Notes on designing a minibinder against a GGDEF domain

A tyrosine in a loop, right beside the glycine-glycine-aspartate-glutamate-phenylalanine motif that gives this protein family its name, is the landmark of the site we looked at. The target was a GGDEF domain-containing protein from Candidatus Rokubacteria bacterium, and domains of this family are best known for making the bacterial signal cyclic di-GMP. Every structure and every outcome here was a prediction model's opinion of the interface; nothing was measured at the bench.

The target sequence: MLETIERQAGEIKSLGARLDGAYRDLESANLRLKETSFKDDVTGLYNRRFFTIRLEEEISRYRRFNHPLSIVVLDLDHFKQVNDELGHQVGDETLRAVAQVLTKHSRGLNVVSRYGGDEFTMLLVETPKAGARVYAERIRALLAEQSFPHGRTVTGSLGIASLPEDDVTTAR

The 69-residue starting binder: MSDRELALLLFLAAIIGLVAARAPEDGSEDLEEFARRFRREVLPRATPDNIRESVRAFFEEFREERRRR

Folding the sequences together gives this model.
């Protein structure tokens, strides 16, 4: 239906803008490789700039050594409602609780980052798509069962992309 | 294609998958067609210089086609 397409297209347009921002951050990070500000102030996770640099490096390793890799993106469902109804301090506490779940259940070589707002990204080294699906399903379940400080349930939506499974260059 | 370009395309593919997963009812088929056509028509030609405009142009064309039907 046209209304549904326009709603979903609006989400894709917003995600396109996020991609543009990530690209600019990667360019800026090349000028600031020695800077220490690679952490998100609210959660203590790595930030978007660090994630982008590490992803590019891991793709280089994939191309040289054929090591698989996966990324997982996570958006929190209805997080704006938490901020609007309970205030931004409670929203930040929610983000920190999510960050703790992600950190506790991710291997040390993986990168866990807050991409912005209520969006988190994880880089899973040496992990094919099937493994990333298992990881994403585990994270979804853990968030649904998490006792958040505000007492409300917070769930997340997750997307996955992997190399070599999603490598658009294989036809060339 | 540079490592940076592939990183951006991989990230975009993950985001599109997330958006498709959020399409609860009658929108999932249209979004899946969008994602399929995007993967077929846009991603193979994507470069850092053209990706922003290519995504905008494809989205506007897709909306216009649906509106005319």
């Amino acid at each position: 239906m046209l209304e549904t397409i326009e709603r979903q297209a609006g989400e894709i347009k917003s995600l396109g803008a996020r991609l543009d921002g990530a690209y600019r951050d990667l360019e800026s990070a090349n000028l600031r490789l020695k800077e220490t500000s690679f952490k998100d102030d609210v959660t203590g996770l790595y930030n978007r700039r660090f994630f982008t640099i590490r992803l590019e490096e891991e793709i280089s390793r994939y191309r040289r050594f054929n090591h698989p890799l996966s990324i997982v993106v996570l958006d929190l469902d209805h997080f704006k409602q938490v901020n609007d109804e309970l205030g931004h301090q409670v929203g930040d506490e929610t983000l920190r609780a999510v960050a703790q779940v992600l950190t506790k259940h991710s291997r040390g070589l993986n990168v866990v980052s807050r991409y912005g707002g209520d969006e988190f990204t994880m880089l899973l080294v040496e992990t094919p798509k099937a493994g990333a699906r298992v990881y994403a399903e585990r994270i979804r379940a853990l968030l649904a069962e998490q006792s958040f400080p505000h007492g409300r349930t917070v769930t997340g939506s997750l997307g996955i992309a992997s190399l070599p499974e999603d490598d658009v260059t294989t036809a060339r | 294609m540079s490592d940076r370009e592939l990183a951006l395309l991989l990230f975009l593919a993950a985001i599109i998958g997330l958006v498709a997963a959020r399409a609860p009812e009658d929108g999932s088929e249209d979004l899946e067609e969008f994602a399929r056509r995007f993967r077929r028509e846009v991603l193979p030609r994507a470069t850092p210089d053209n990706i922003r405009e290519s995504v905008r142009a494809f989205f506007e064309e897709f909306r216009e086609e649906r509106r005319r039907r």

That landmark was the target's Tyr115. Next to it lay a nonpolar strand surface, including Ile71, Val73 and Ile160, with acidic Asp75 and Glu119 close by. The binder's first helix ran across this surface, and Phe11, Ala14 and Leu18 faced it. Each mutant below was compared with the parent, meaning the best design so far.

The first mutant combined p.Leu9Arg and p.Arg22Lys, both in the binder's first helix. The interaction between the target and this variant was predicted to benefit plainly, and it became the parent. Leu9 had hardly met the target's Val168, while Arg9 packed against it. Arg22 had paired with Asp75 and Asp77 and hydrogen-bonded to Ser157. Lys22 kept the Asp75 pairing, added one with Glu11, and lost the other two. A positive charge probably suited this acidic corner in either form, but the two changes were not separated.

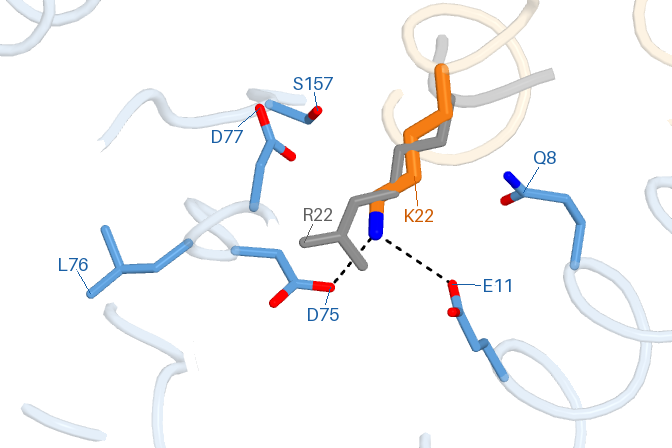
Close-up of p.Arg22Lys, with the old side chain in gray, the new one in orange and target residues including Glu11, Asp75, Asp77 and Ser157 in blue. Dashes in these pictures mark polar contacts in a single prediction; the text goes by what most predictions agree on, which may be fewer bonds.

The next mutant carried p.Asp26Val, in a binder loop, and p.Arg52Phe, in the third helix. If both were applied to the binder, binding was predicted to go up by a large margin, so this mutant became the parent. Residue 26 had no steady target contact before or after. Arg52 had paired with the target's Asp20, with Arg24 uncomfortably near. The pose then shifted, and Phe52 packed on Tyr115 and Glu119. An aromatic ring resting on Tyr115 is a plausible source of the gain, though the shift and the second change blur the credit.

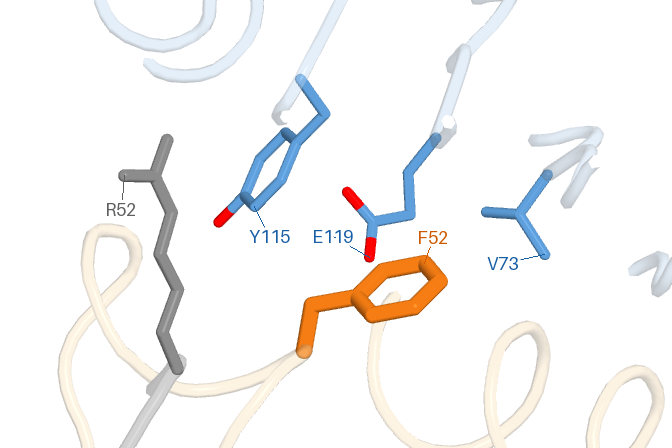
Close-up of p.Arg52Phe, with the old binder laid onto the new pose, near the target's Val73, Tyr115 and Glu119.

Another mutant paired p.Ile51Glu with p.Phe52Val, neighbors in the third helix. Swapped into the parent, these changes were predicted to impair binding to the target severely, and the parent stayed. Glu51 gained a hydrogen bond to Tyr115, and Val52 still touched Tyr115 and Glu119. Elsewhere, Ala14 and Leu18 both lost Val73. Valine is smaller than phenylalanine and has no ring, so it probably covered Tyr115 less well, but the acid at 51 may share the blame.

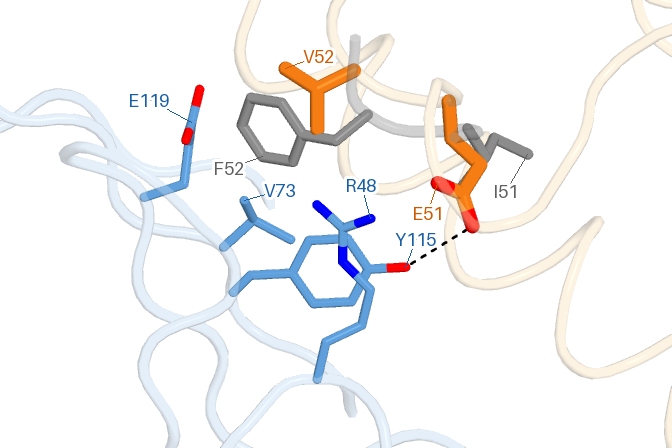
Close-up of p.Phe52Val and p.Ile51Glu, with the target's Arg48, Val73, Tyr115 and Glu119.

The fourth mutant joined p.Ser2Ile, in the loop at the binder's start, to p.Phe52Ile. With these changes, the overall complex was predicted to be more loosely bound, a plain loss, and the parent was kept. Ile2 packed on the target's Arg63, which Ser2 had only grazed. Ile52 held Tyr115 and added a backbone hydrogen bond to it, but dropped Glu119. Met1 and Arg4 also lost packing. Isoleucine is nonpolar but not aromatic, which may be why it did not replace phenylalanine here; the pairing leaves that open.

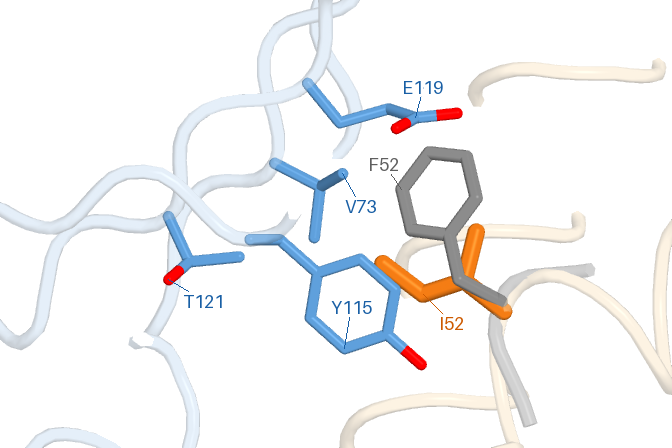
Close-up of p.Phe52Ile, with the target's Val73, Tyr115, Glu119 and Thr121.

Then came a single change, p.Ala14Tyr, in the middle of the first helix. The model suggested that it left affinity for the target far lower than before, and the parent stood. Ala14 had packed on the target's Ile71, Val73 and Ile160. With Tyr14, the model could not settle on a trustworthy placement, so there were no new contacts to read. The likely reason is size: alanine sat close against the strands, and a tyrosine there needs far more room.

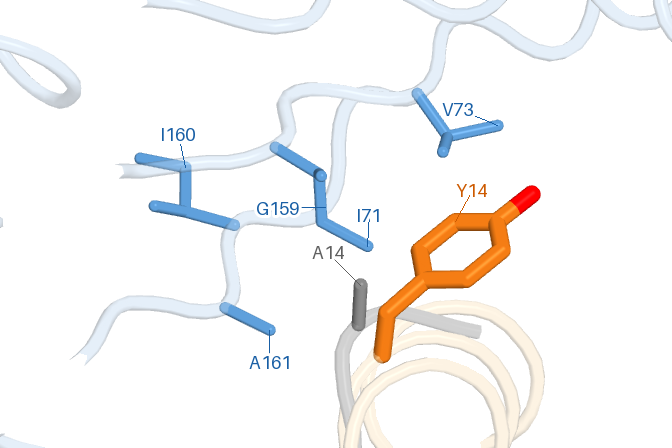
Close-up of p.Ala14Tyr, with the target's Ile71, Val73, Gly159, Ile160 and Ala161.

The same helix then took p.Phe11Leu and p.Ala14Pro together. The interaction between the target and this variant was predicted to be essentially unaffected, so the parent did not change. Leu11 kept Ile71 and Tyr115 and gained Leu55, but gave up Phe51, Val73 and Thr121. Pro14 held Val73 and Ile160, added Gly159 and Ala161, and lost Ile71. Both newcomers were nonpolar and of modest size, which may explain the tolerance. Proline often disturbs helices, and the contacts do not show why it cost nothing here.

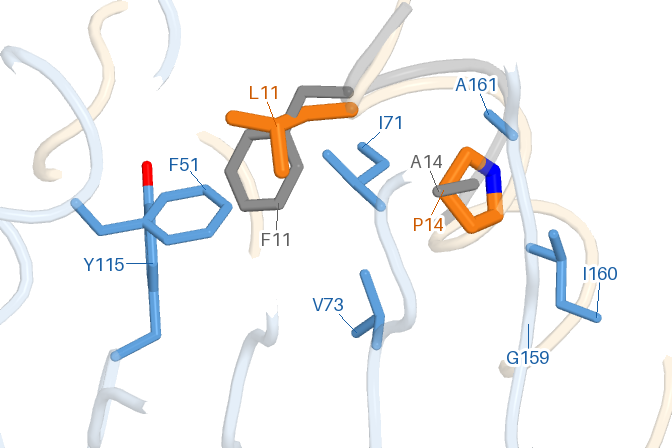
Close-up of p.Phe11Leu and p.Ala14Pro, with target residues including Phe51, Ile71, Val73, Tyr115 and Ile160.

The next pair was p.Arg4Pro, near the start of the first helix, and p.Phe52Glu. If they were applied to the binder, binding was predicted to go down sharply, and the parent remained. Pro4 still touched the target's Glu56 but could no longer form Arg4's salt bridge with it. Glu52 lost the packing on Tyr115 and Glu119 and left its own negative charge near Glu119. That repulsion, added to the lost ring, is a reasonable suspect, although the two changes came together.

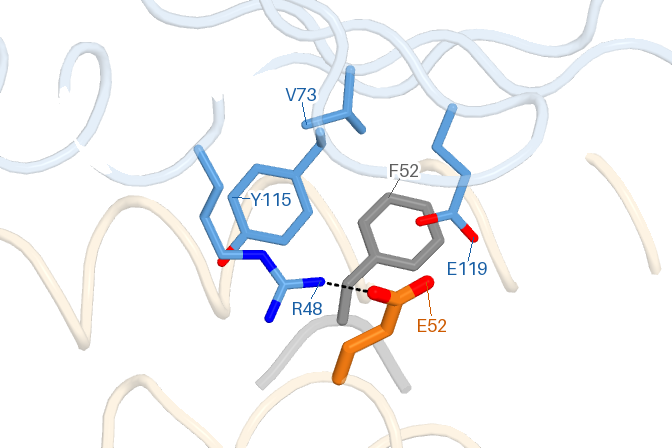
Close-up of p.Phe52Glu, with the target's Arg48, Val73, Tyr115 and Glu119.

The eighth mutant held p.Leu6Phe, in the first helix, and p.Pro48Ser, in the loop before the third. Swapped into the parent, these changes were predicted not to alter binding noticeably, and the parent was kept. Leu6 had packed on the target's Ile59 and Leu163; Phe6 reached further, to Tyr62, Arg63, Asp167, Val168 and Thr169. Ser48 kept the packing on Thr52 and the backbone hydrogen bond to Tyr115. That bond does not depend on the side chain, which fits the calm result at 48. Why Phe6's wider reach brought no gain is not clear from the contacts.

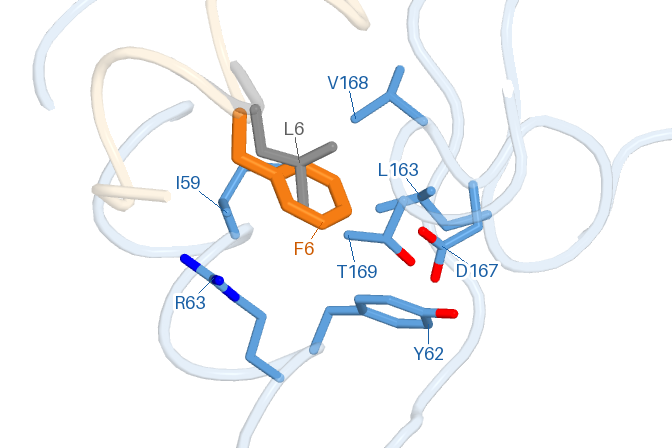
Close-up of p.Leu6Phe, with target residues including Ile59, Tyr62, Arg63, Leu163 and Val168.

Another mutant brought p.Met1Trp, at the chain start, and p.Leu18Tyr, in the first helix. With them, the overall complex was predicted to be about as tightly bound, and the parent stayed. Trp1 kept the backbone hydrogen bond to Arg63 but lost the packing on Val168 and Thr169. Tyr18 stayed on Val73, Asp75, Ser157 and Leu158, giving up only Leu74. Tyrosine is larger and partly polar, yet it preserved most of leucine's contacts, which probably kept the balance level.

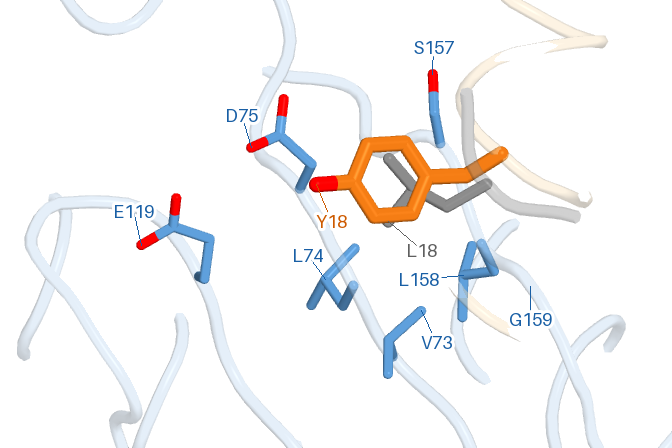
Close-up of p.Leu18Tyr, with target residues including Val73, Leu74, Asp75, Ser157 and Leu158.

Next were p.Leu10Ile and p.Ile15Val, again in the first helix. The model suggested that they left affinity for the target roughly where it was, so the parent did not move. Ile10 held the target's Ile71, Ala161 and Leu163, exchanging Ser162 for Asp166. Residue 15 only grazed Val73 in either form. Each change swapped one nonpolar side chain for a close relative, and that similarity is probably the whole story.

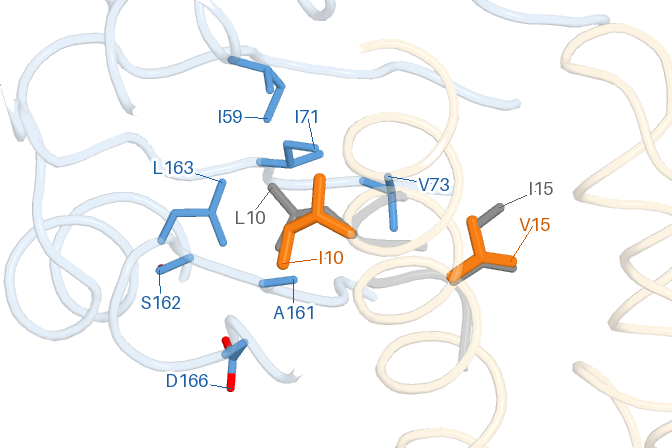
Close-up of p.Leu10Ile and p.Ile15Val, with target residues including Ile71, Val73, Ala161, Leu163 and Asp166.

The first helix then received p.Ala14Lys and p.Leu18Val. The interaction between the target and this variant was predicted to suffer badly, and the parent held. Ala14 had sat on Ile71, Val73 and Ile160, and Leu18 on Val73, Leu74, Asp75, Ser157 and Leu158. Neither replacement was placed with any confidence. A long, charged lysine facing nonpolar strands is the likelier offender, but valine's smaller size at 18 was never tried alone.

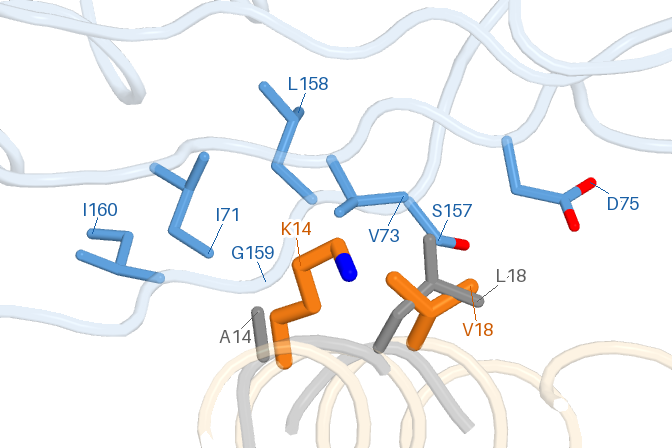
Close-up of p.Leu18Val and p.Ala14Lys, with target residues including Ile71, Val73, Asp75, Leu158 and Ile160.

A further mutant combined p.Leu6Phe with p.Leu18Phe. If both were applied, binding was predicted to go down, plainly but not drastically, and the parent stayed. Phe6 made the same broad set of contacts seen earlier. Phe18 kept Val73 and Asp75 but lost Leu74, Ser157 and Leu158. Since p.Leu6Phe had been tolerated beside a different partner, suspicion falls on residue 18, where the bulky ring held less of the surface than leucine had. That is an inference across pairs, not an isolated test.

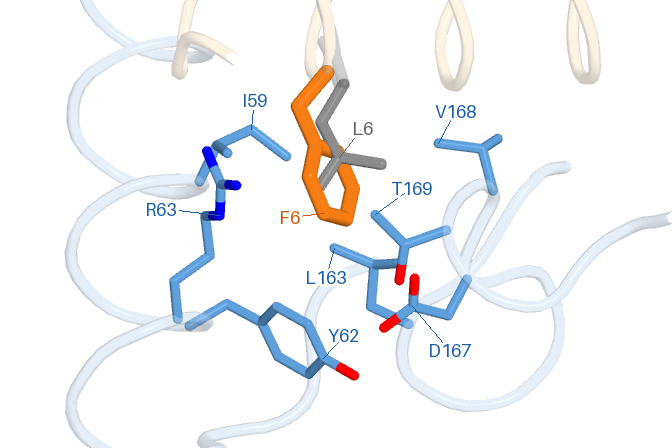
Close-up of p.Leu6Phe, with target residues including Ile59, Tyr62, Arg63, Leu163 and Val168.

A single change followed: p.Arg4Glu, near the start of the first helix. Swapped into the parent, it was predicted to leave binding to the target much the same, and the parent was kept. Arg4 had formed a salt bridge with the target's Glu56. Glu4 still packed there, now with like charges close together. One would expect a penalty, and the contacts do not explain its absence; the salt bridge seemingly counted for little.

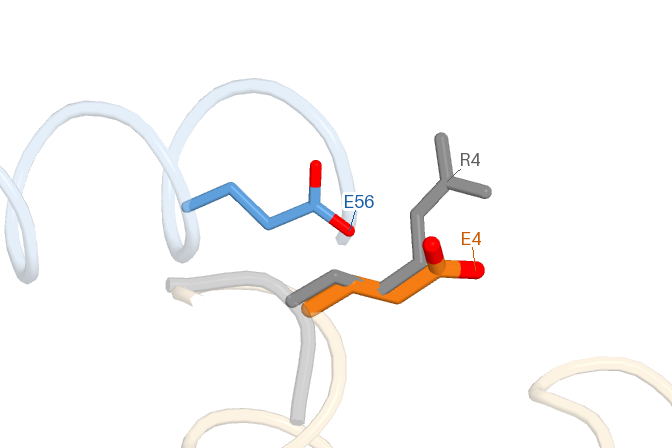
Close-up of p.Arg4Glu, with the target's Glu56.

At the same end of the binder, p.Ser2Gln was joined with p.Asp3Phe. With these changes, the overall complex was predicted to be about as tightly bound as before, and the parent remained. Gln2, like Ser2, only skimmed the target's Arg63. Asp3 had packed on Ile59 and Ser60 and paired with Arg63. Phe3 gave up the charge pairing but packed on all three. The added nonpolar contact may have offset the lost salt bridge.

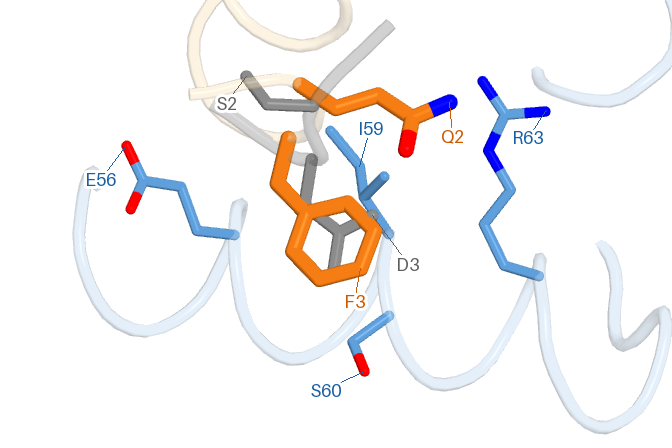
Close-up of p.Asp3Phe and p.Ser2Gln, with the target's Glu56, Ile59, Ser60 and Arg63.

Then p.Ala7Leu was tried alone, on the first helix. The model suggested that it left affinity for the target plainly higher than before, and this mutant became the parent. Ala7 had touched only the target's Leu55. Leu7 packed on Leu55, Glu56 and Ile59. Small contacts lapsed nearby, at Asp3 and Arg4, and Leu10 traded Ile71 for Ile59. A larger nonpolar side chain between Leu55 and Ile59 is the simplest explanation, and here no second change competes for the credit.

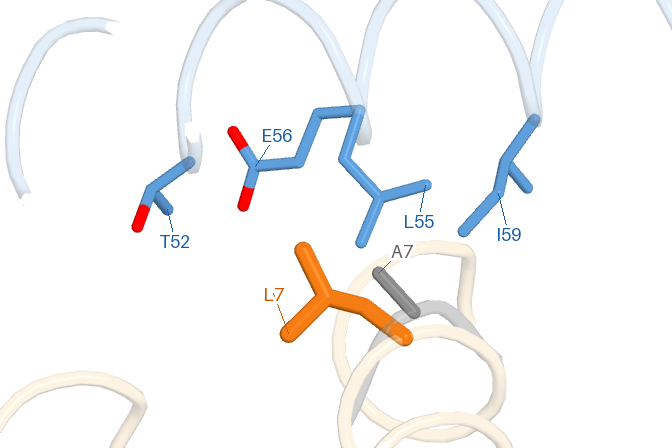
Close-up of p.Ala7Leu, with the target's Thr52, Leu55, Glu56 and Ile59.

On this new parent, p.Leu6Gln was made by itself. The interaction between the target and the variant was predicted to be largely unaffected, so the parent stayed. Gln6 packed on Ile59 and Leu163 just as Leu6 had, and the backbone of Ser2 gained a hydrogen bond to Arg63. Glutamine is polar but similar in length to leucine, which may be how it kept the same neighbors.

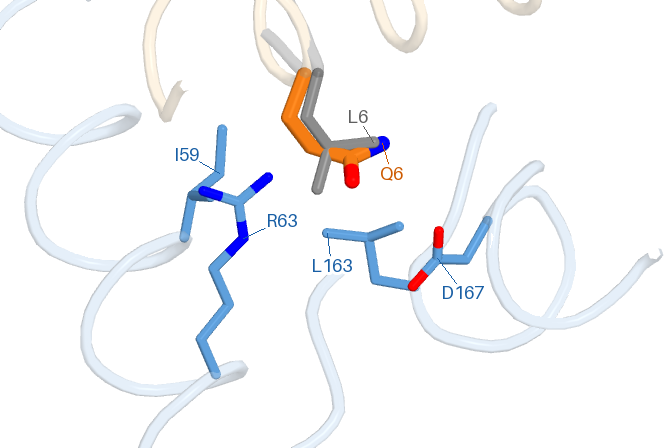
Close-up of p.Leu6Gln, with the target's Ile59, Arg63, Leu163 and Asp167.

The same p.Leu6Gln was then combined with p.Asp3Glu. If both were applied, binding was predicted to stay flat, and the parent was retained. Glu3 packed on Ile59, Ser60 and Arg63 and hydrogen-bonded to Ser60, but Asp3's salt bridge with Arg63 was gone. Gln6 kept its packing and hydrogen-bonded to Arg63. These exchanges between polar contacts probably came out roughly even.

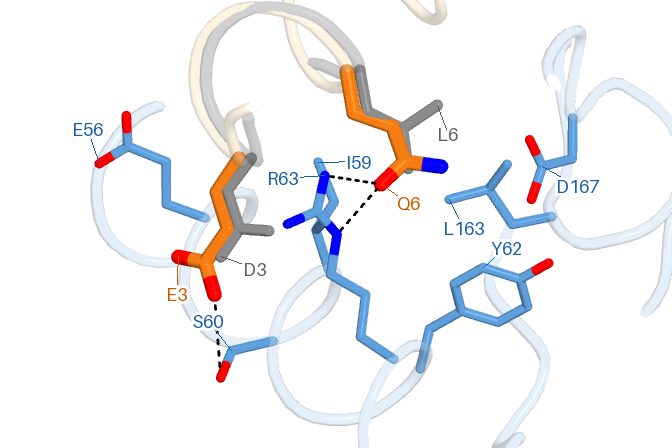
Close-up of p.Leu6Gln and p.Asp3Glu, with target residues including Ile59, Ser60, Arg63 and Leu163.

One more mutant set p.Leu6Gln beside p.Arg56Phe, in the third helix. Swapped into the parent, the pair was predicted not to shift binding appreciably, and the parent stood. Gln6 again packed on Ile59 and Leu163 and hydrogen-bonded to Arg63. Arg56 had formed salt bridges with Asp75 and Glu119, whereas Phe56 barely met either. Losing two charge pairings without a visible penalty is not explained by the contacts.

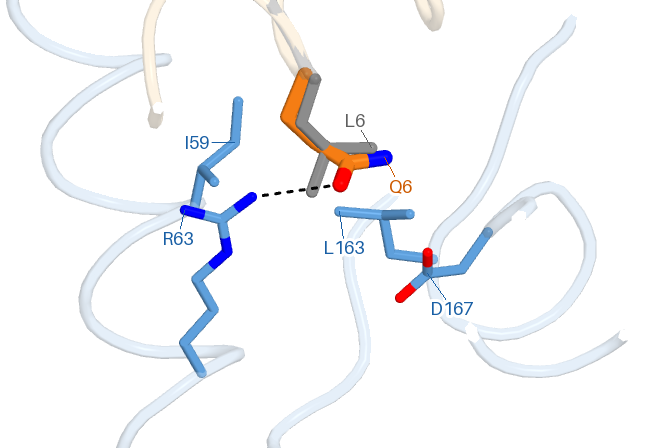
Close-up of p.Leu6Gln, with the target's Ile59, Arg63, Leu163 and Asp167.

The best design overall was therefore the p.Ala7Leu mutant, which also carried p.Leu9Arg, p.Arg22Lys, p.Asp26Val and p.Arg52Phe. It was predicted to bind far better than the starting design, with a confidently modelled interface.

The final binder sequence: MSDRELLLRLFLAAIIGLVAAKAPEVGSEDLEEFARRFRREVLPRATPDNIFESVRAFFEEFREERRRR

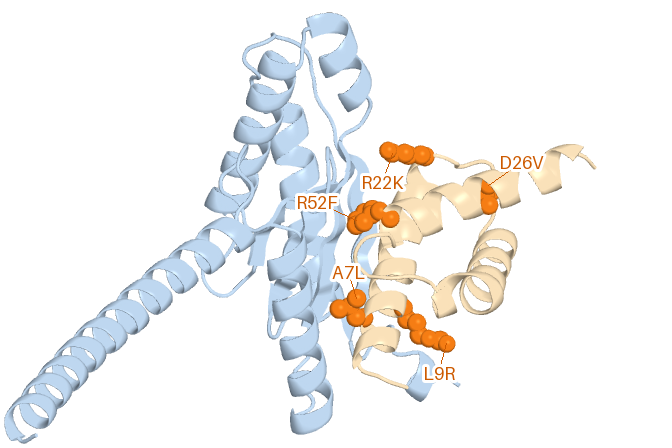
The whole final complex, with the target in pale blue, the binder in pale orange and the side chains that differ from the start as orange spheres.

So what does this target want from a binder? The predictions favored a nonpolar first helix lying along the strands, with a third helix covering Tyr115. At binder position 52 they favored phenylalanine: arginine, valine, isoleucine and glutamate all ranked lower, though always with a second change present. An acid there is best avoided, with Glu119 so near. Position 14 wanted something compact and nonpolar. Alanine served, proline was tolerated alongside another change, tyrosine alone was heavily penalized, and lysine fell in a failing pair.

Position 7 favored leucine over alanine, the clearest single lesson, because it filled out the contact with Leu55 and Ile59. Position 18 favored leucine, with tyrosine apparently acceptable and phenylalanine or valine doubtful. Positions 10 and 11 accepted other nonpolar side chains of similar character. At position 22, a positive charge facing Asp75 was a sensible choice, with lysine part of an improved pair.

The rim was more forgiving. Position 6 took glutamine without a predicted cost, and positions 3 and 4 tolerated even a change or loss of charge. Salt bridges there, and at position 56, were poor guides to the outcome. For this site, the predictions favor spending design effort first on close nonpolar packing against the strands and an aromatic ring on Tyr115, and only then on charges at the edge.